# A minibinder against a cupin domain, edit by edit

A leucine at the very end of the target chain offers a greasy side chain in a site otherwise rich in acidic residues. The target is an (S)-ureidoglycine aminohydrolase cupin domain-containing protein, and the binder is a helical miniprotein of 65 residues. All structures and binding effects here are model predictions, so experiments could tell a different story.

Target sequence: MTTNAQSTPSFAVHIPDAELEAEPLDPAQIVSGAPVVTGKVLWESADGKQVRGIWQITPGVVTDTEANELFVVVSGRATIEVEGGAVIEVGPGDAAVLREGDRTTWTVHETLRKAYHISL

Starting binder: MTDEEFVEMMRAFRKMSREEQKRYAPEIYRRLREAGEGAAYASRLFRLFMRILERVIEEARREAQ

Modelled complex:
Amino acid sequence: MTTNAQSTPSFAVHIPDAELEAEPLDPAQIVSGAPVVTGKVLWESADGKQVRGIWQITPGVVTDTEANELFVVVSGRATIEVEGGAVIEVGPGDAAVLREGDRTTWTVHETLRKAYHISL
Amino acid sequence: MTDEEFVEMMRAFRKMSREEQKRYAPEIYRRLREAGEGAAYASRLFRLFMRILERVIEEARREAQ
């Protein structure tokens, strides 16, 4: 099987040790605290519509507008309130599904690191 | 621009043919950059879509040589 940018060879990552890069967090997203977002893209489809990666946020309260997403929490804890919908509690070993256009408020209790797949 | 207006524009763009996307992506990108500087459009959805627009623009540029 031949690989290229979309078909990067198979690999594994030990998520707790992954080196993450700073990602912009607009002050308008911050409801309280001083949360810091970092992440690393592990894979991205050729058309850019699908992304897999690692994401981390430190304690605080932030808002967001979500893509279609499956994520699994590796460490940390948060409460996610979906406008007009559920209140979701997540911690290590939990998986969660977010739907495109969901307007969320994340209350991050402990620095949360997750693996995710996002699609548009 | 509201979050709802952004989502609607993003969805409209996704329904375009690739050729239409290449044509309109530069203007859409410019509009979103301007909106994002003063709004909460730094969301994960917004950031992902901006990356998609960048790829479409880059592709169009390569094809124009």

That leucine, Leu120, meets binder helices 1 and 3. Helix 1 also pairs with target Glu100, while helix 3 begins against the target's Asp64–Glu66 strand and runs toward its Glu44. Each mutant is built on and compared with the reference, meaning the best design so far.

## Along helices 1 and 3

Mutant 1 is L48T/R55K. Binder Leu48 rests on target Leu120, and binder Arg55 forms a salt bridge with target Glu44 while touching Gly48. It ranks about the same, so the reference stays. Thr48 touches target Ile118 and Leu120, and Lys55 keeps the bridge, although binder Arg44 loses its pairing with target Glu69. Both replacements seem to cover the old jobs.

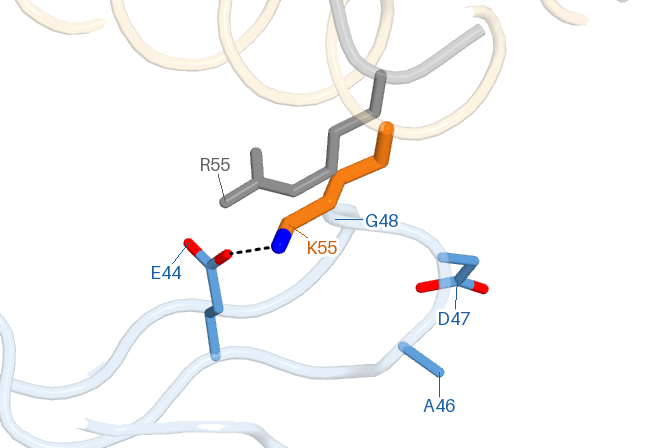
R55K near target Glu44, Asp47 and Gly48, with the old side chain gray, the new one orange and target residues blue. In every panel, a dashed line is a polar contact in that particular model; the description keeps to bonds found in a majority of the models.

Mutant 2 makes D3E/R44K. Binder Asp3 hydrogen-bonds to target Thr65. Binder Arg44 bonds through its backbone to target Asp64 and pairs with Glu69, close to the target's like-charged Lys114. Predicted binding is stronger, and this becomes the reference. Glu3 adds packing on Thr65, while Lys44 pairs with both Glu66 and Glu69 and leans on Ile118. Lysine may fit this acidic patch better, though either edit could be responsible.

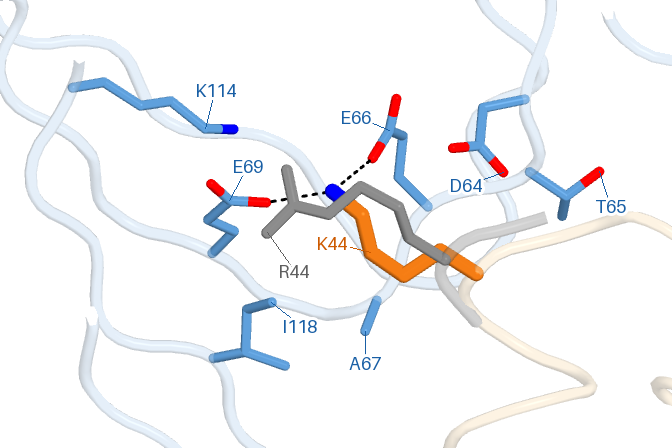
R44K among target Asp64, Glu66, Glu69, Lys114 and Ile118.

Mutant 3 combines V7L/R14K/R47K/I52V. In the binder, Val7 has no steady partner, Arg14 pairs with target Glu100, Arg47 grazes target Gln29, and Ile52 lies against target Lys49 and Leu120. It scores above the reference, and all four edits carry forward. Lys14 keeps the bridge and touches Leu120, Val52 keeps the same partners, and Leu7 and Lys47 make little or no contact. Binder Leu48 gains target Ser119, but some packing is lost elsewhere, so the contacts offer no clear explanation.

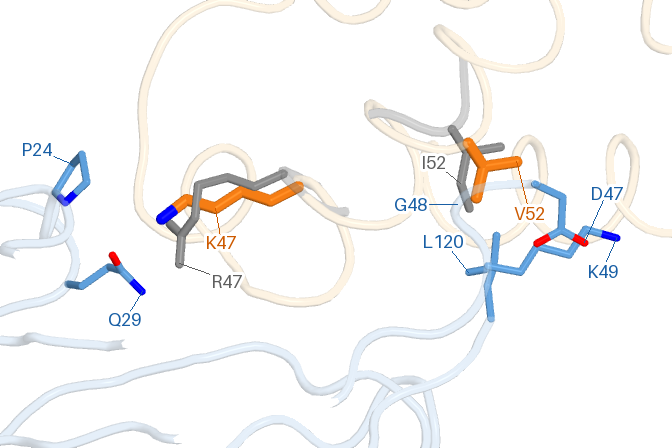
I52V and R47K with target Pro24, Gln29, Lys49 and Leu120.

## The binder loop and helix 3

Mutant 4 is A42T/K44M. Binder Ala42 sits against target Asp26 and Gln29. In this reference, binder Lys44 holds target Asp64 and Ile118, though its salt bridges do not show. Computed binding goes down. Thr42 hydrogen-bonds to Gln29, and Met44 retains the backbone bond and packing. Removing a positive charge from an acidic neighborhood is a plausible cost, but that edit is not isolated.

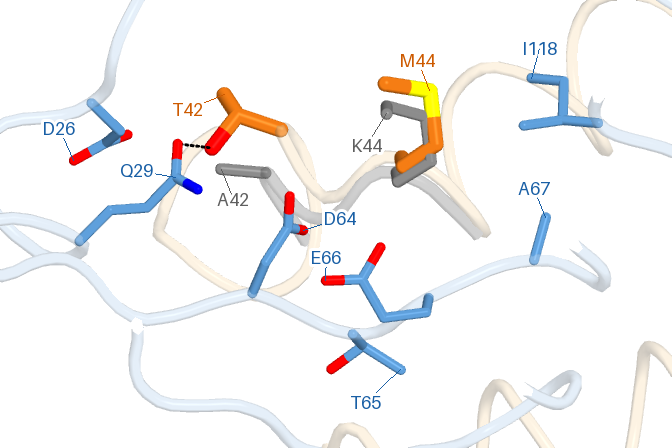
K44M and A42T with target Asp26, Gln29, Asp64, Glu66 and Ile118.

Mutant 5 carries A42I/L48A/V52I/R55P. Binder Ala42 touches target Asp26 and Gln29, while binder Leu48 and Val52 cover the target's chain end. Binder Arg55 pairs with target Glu44 and hydrogen-bonds to the backbone of target Ser45 and Ala46. This one ranks far worse. No reliable complex is predicted, so new contacts cannot be read. Proline probably disturbs helix 3, and alanine would remove hydrophobic bulk.

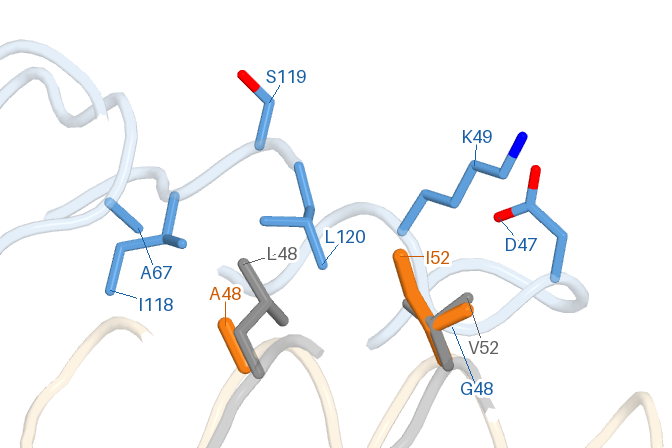
L48A and V52I with target Lys49, Ile118, Ser119 and Leu120.

Mutant 6, R51F/R55K, changes the binder arginines that pair with target Glu44 and touch Gly48. Predicted binding is much weaker, again without a trustworthy placement. Since R55K was tolerated in mutant 1, suspicion falls on Phe51, which cannot form a salt bridge, although the background differs.

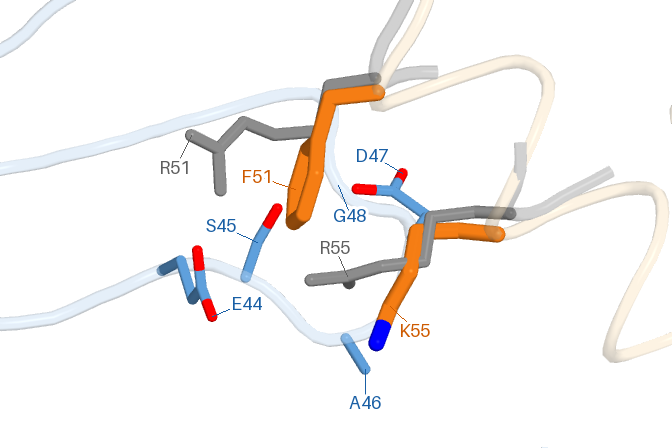
R55K and R51F beside the target stretch from Glu44 to Gly48.

Mutant 7 brings E3D/A39H/K44I/V52I. Binder Glu3 contacts target Thr65 and Arg103, and binder Ala39 touches target Ala28. The binder's Lys44 holds Asp64 and Ile118, and its Val52 meets Lys49 and Leu120. The mutant scores far below the reference. Asp3 keeps Arg103 but loses Thr65, His39 only brushes Ala28, and Ile52 keeps the same partners. Ile44 presses hydrocarbon against target Asp64 and Glu66, likely a poor match for those acids.

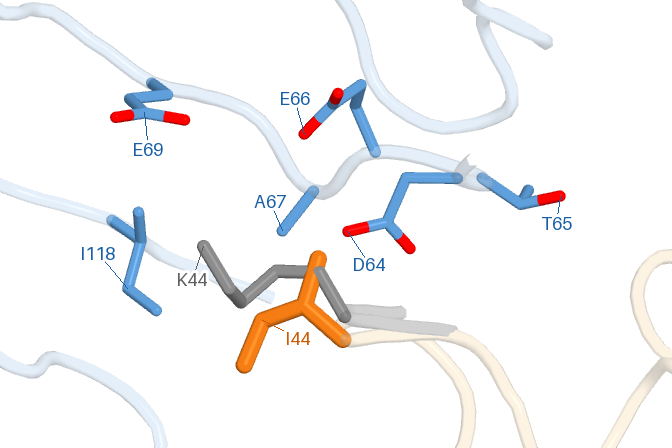
K44I among target Asp64, Glu66, Glu69 and Ile118.

Mutant 8 is A42M/L45I. Binder Ala42 nestles against target Asp26 and Gln29. Binder Leu45 shares a backbone hydrogen bond with target Thr65 and touches Thr65, Ala67 and Glu100. It ranks worse. Met42 hardly engages its neighbors, and Ile45 keeps the bond but loses Glu100. Both spots may care about shape more than added or preserved greasiness.

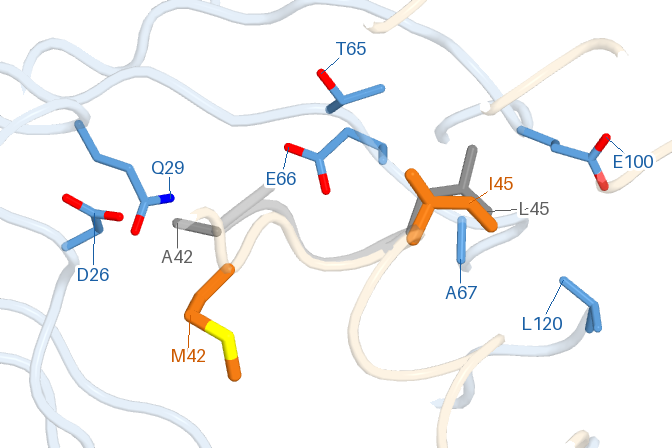
L45I and A42M with target Asp26, Gln29, Thr65, Ala67 and Glu100.

Mutant 9 makes K14R/R55Y. Binder Lys14 meets target Glu100 and Leu120, while binder Arg55 holds target Glu44 and the loop after it. Computed binding drops sharply. Arg14 keeps the lysine's partners, but Tyr55 merely rests on target Ala46 and Asp47. The lost salt bridge and backbone bonds at binder position 55 are the likelier cause.

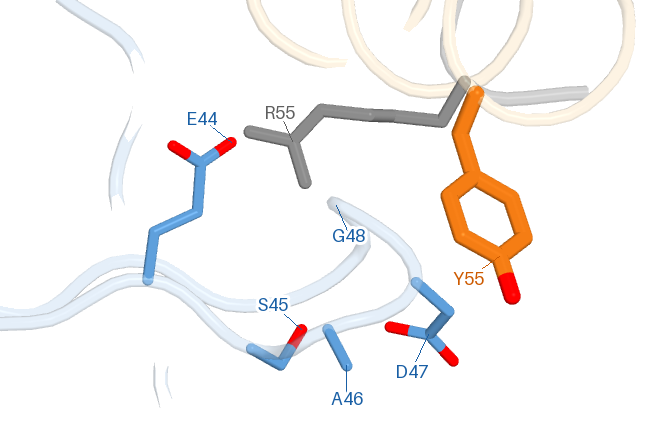
R55Y beside target Glu44, Ser45, Ala46 and Asp47.

Mutant 10 combines A42S/S43Y/K44V/R55K. In the binder, Ala42 touches target Asp26 and Gln29, Ser43 touches Thr65, Lys44 holds Asp64 and Ile118, and Arg55 grips target Glu44 and its loop. It scores below the reference. Ser42 gains hydrogen bonds, and Tyr43 spreads onto Gln29 and Asp64. However, Val44 lacks the charge and the Ile118 contact, and Lys55 keeps its bridge without the backbone bonds. Those losses may outweigh the gains.

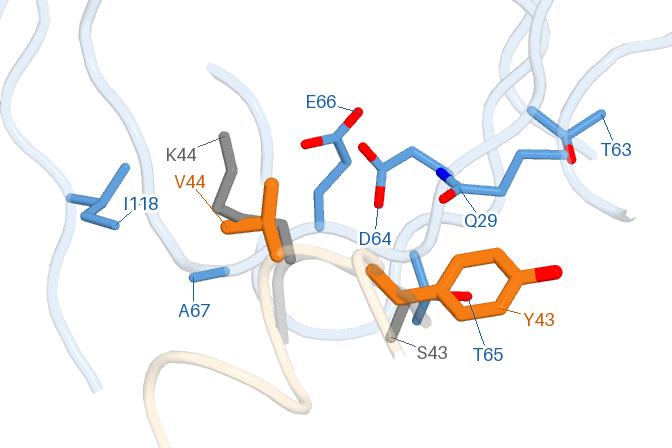
K44V and S43Y with target Gln29, Asp64, Thr65, Glu66 and Ile118.

## Helix 1 and the acidic strand

Mutant 11 is E3M/K14Y. Binder Glu3 hydrogen-bonds to target Thr65 and pairs with Arg103, while binder Lys14 pairs with target Glu100. Predicted binding is far weaker. Met3 only touches Thr65, Tyr14 lies on target Lys49 and Leu120, and binder Val52 loses Leu120. Tyrosine may cost both a useful charge pair and its neighbor's packing, though the edits are not separated.

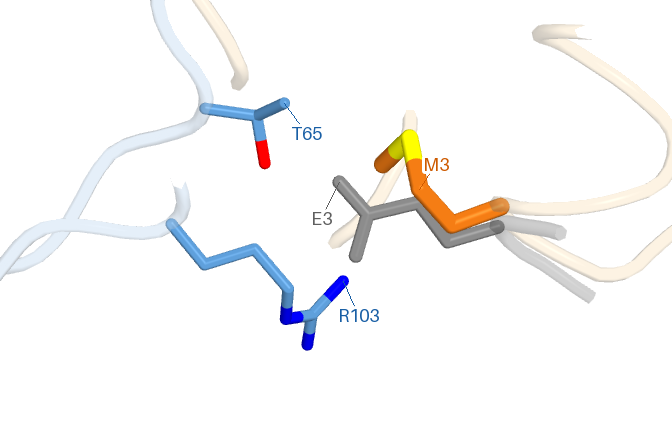
E3M beside target Thr65 and Arg103.

Mutant 12 carries E3D/K14Y/K44Y/V52Y. In that order, the old residues contact target Thr65 and Arg103, Glu100 and Leu120, Asp64 and Ile118, and Lys49 and Leu120. It ranks far worse, with no dependable bound arrangement. The tyrosines might crowd the target's chain end while removing helpful positive charge.

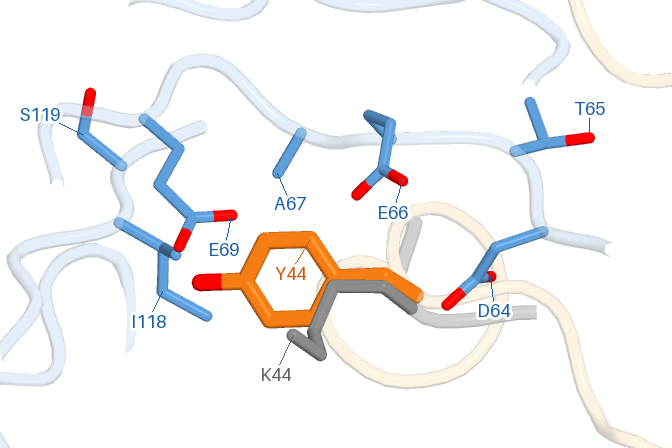
K44Y, laid onto the earlier design's pose, near target Asp64, Glu66, Glu69 and Ile118.

Mutant 13 makes E3V/L7V/Y41K/V56T. Of these binder residues, only Glu3 has steady partners, target Thr65 and Arg103. Computed binding goes up, making this the reference. Val3 packs against the same residues, so the acid is evidently dispensable here, and the other edited positions still make no steady contact. Binder Arg11 gains a hydrogen bond to the target's Glu100 backbone, and binder Leu45 regains Glu66. A more positive binder may suit this acidic site, but no single edit can be credited.

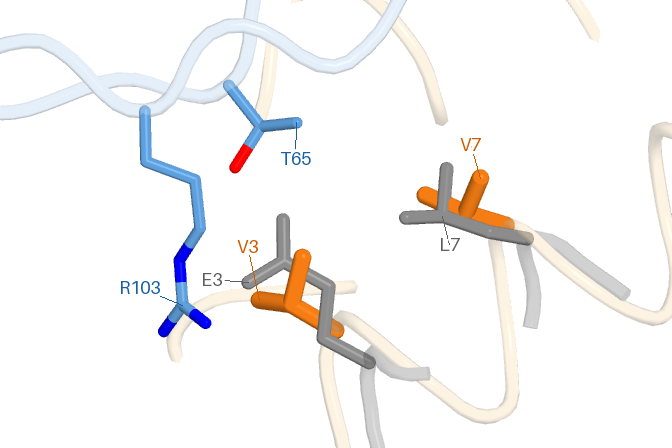
E3V and L7V with target Thr65 and Arg103.

Mutant 14 is V3S/M10N/K14R/K44N. Binder Val3 touches target Thr65 and Arg103, and binder Met10 and Lys14 both meet Glu100 and Leu120. Binder Lys44 again pairs with target Glu66 and Glu69 in this reference. The mutant scores far below it. Ser3 makes only glancing contact, and Asn10 and Arg14 hold Glu100 but leave Leu120. Asn44 trades salt bridges and Ile118 packing for hydrogen bonds, which apparently cannot replace the lost charge and nonpolar contact.

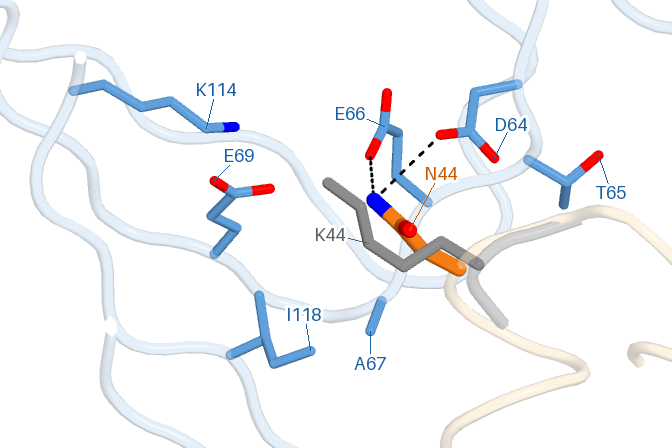
K44N among target Asp64, Thr65, Glu66, Glu69 and Ile118.

## Helix 3 and the target's Glu44 region

Mutant 15 combines L45M/K47A/L48I/R55V. In the binder, Leu45 bonds to the target's Thr65 backbone, Lys47 skims Pro24 and Gln29, Leu48 covers Ile118 through Leu120, and Arg55 holds target Glu44 and its loop. Predicted binding is much weaker. Met45 loses the backbone bond, Ala47 has no steady partner, Ile48 swaps Ser119 for target Val51, and Val55 touches only target Asp47. Losing polar anchors at both ends of the helix's contact surface probably explains the drop.

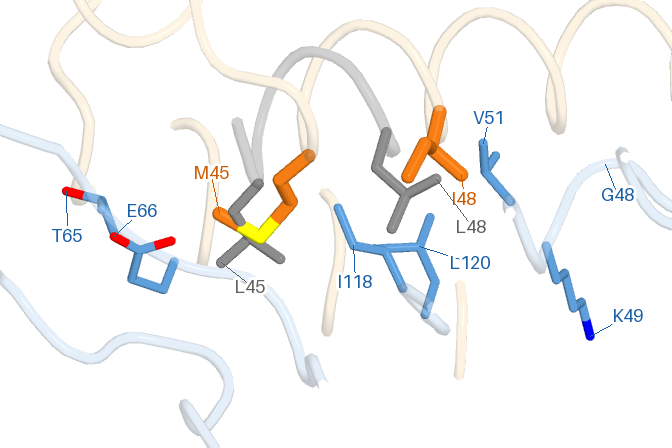
L45M and L48I with target Val51, Thr65, Glu66, Ile118 and Leu120.

Mutant 16 is E4Y/K14R/R51S/R55I. Binder Glu4 pairs with target Arg103, binder Lys14 with target Glu100, and binder Arg51 and Arg55 with target Glu44. Computed binding falls steeply. Tyr4 and Ser51 lose steady contact, Arg14 keeps its bridge but leaves Leu120, and Ile55 touches only target Asp47. Leaving Glu44 without a binder partner is likely a major cost.

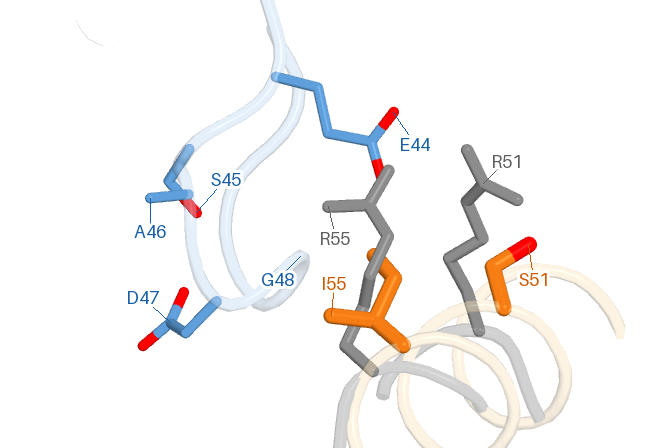
R55I and R51S beside target Glu44, Ser45, Ala46 and Asp47.

## The whole interface

The best design is mutant 13, which ranks far better than the start. It carries D3V/R14K/Y41K/R44K/R47K/I52V/V56T, with position 7 back at valine.

Final binder: MTVEEFVEMMRAFKKMSREEQKRYAPEIYRRLREAGEGAAKASKLFKLFMRVLERTIEEARREAQ

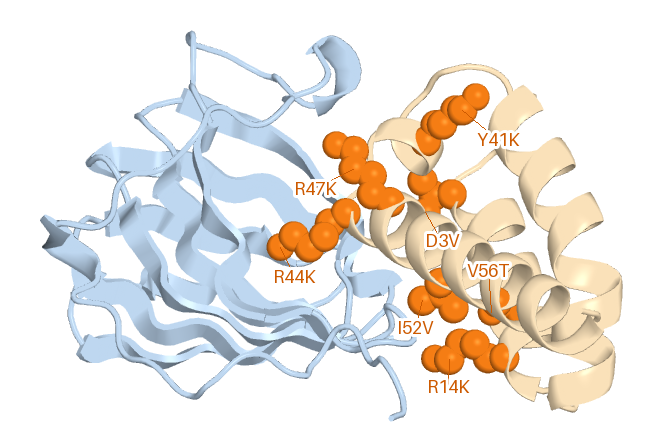
The final complex, with the target pale blue, the binder pale orange and side chains that differ from the start as orange spheres.

The predictions favor positive side chains facing the target's acids. Binder Lys44 serves target Glu66 and Glu69, binder Arg11 and Lys14 serve target Glu100, and binder Arg51 and Arg55 serve target Glu44. Between these, they favor nonpolar cover for target Leu120 from binder Met10, Leu48, Phe49 and Val52. They also favor keeping the binder's small Ala42 and its Leu45, backbone-bonded to target Thr65, while binder position 3 needs no charge.

Because the edits came in groups, rules for single positions remain inferences. Still, the predictions argue against neutral replacements at binder positions 14, 44, 51 and 55, bulky aromatics added around the target's chain end, and proline within helix 3.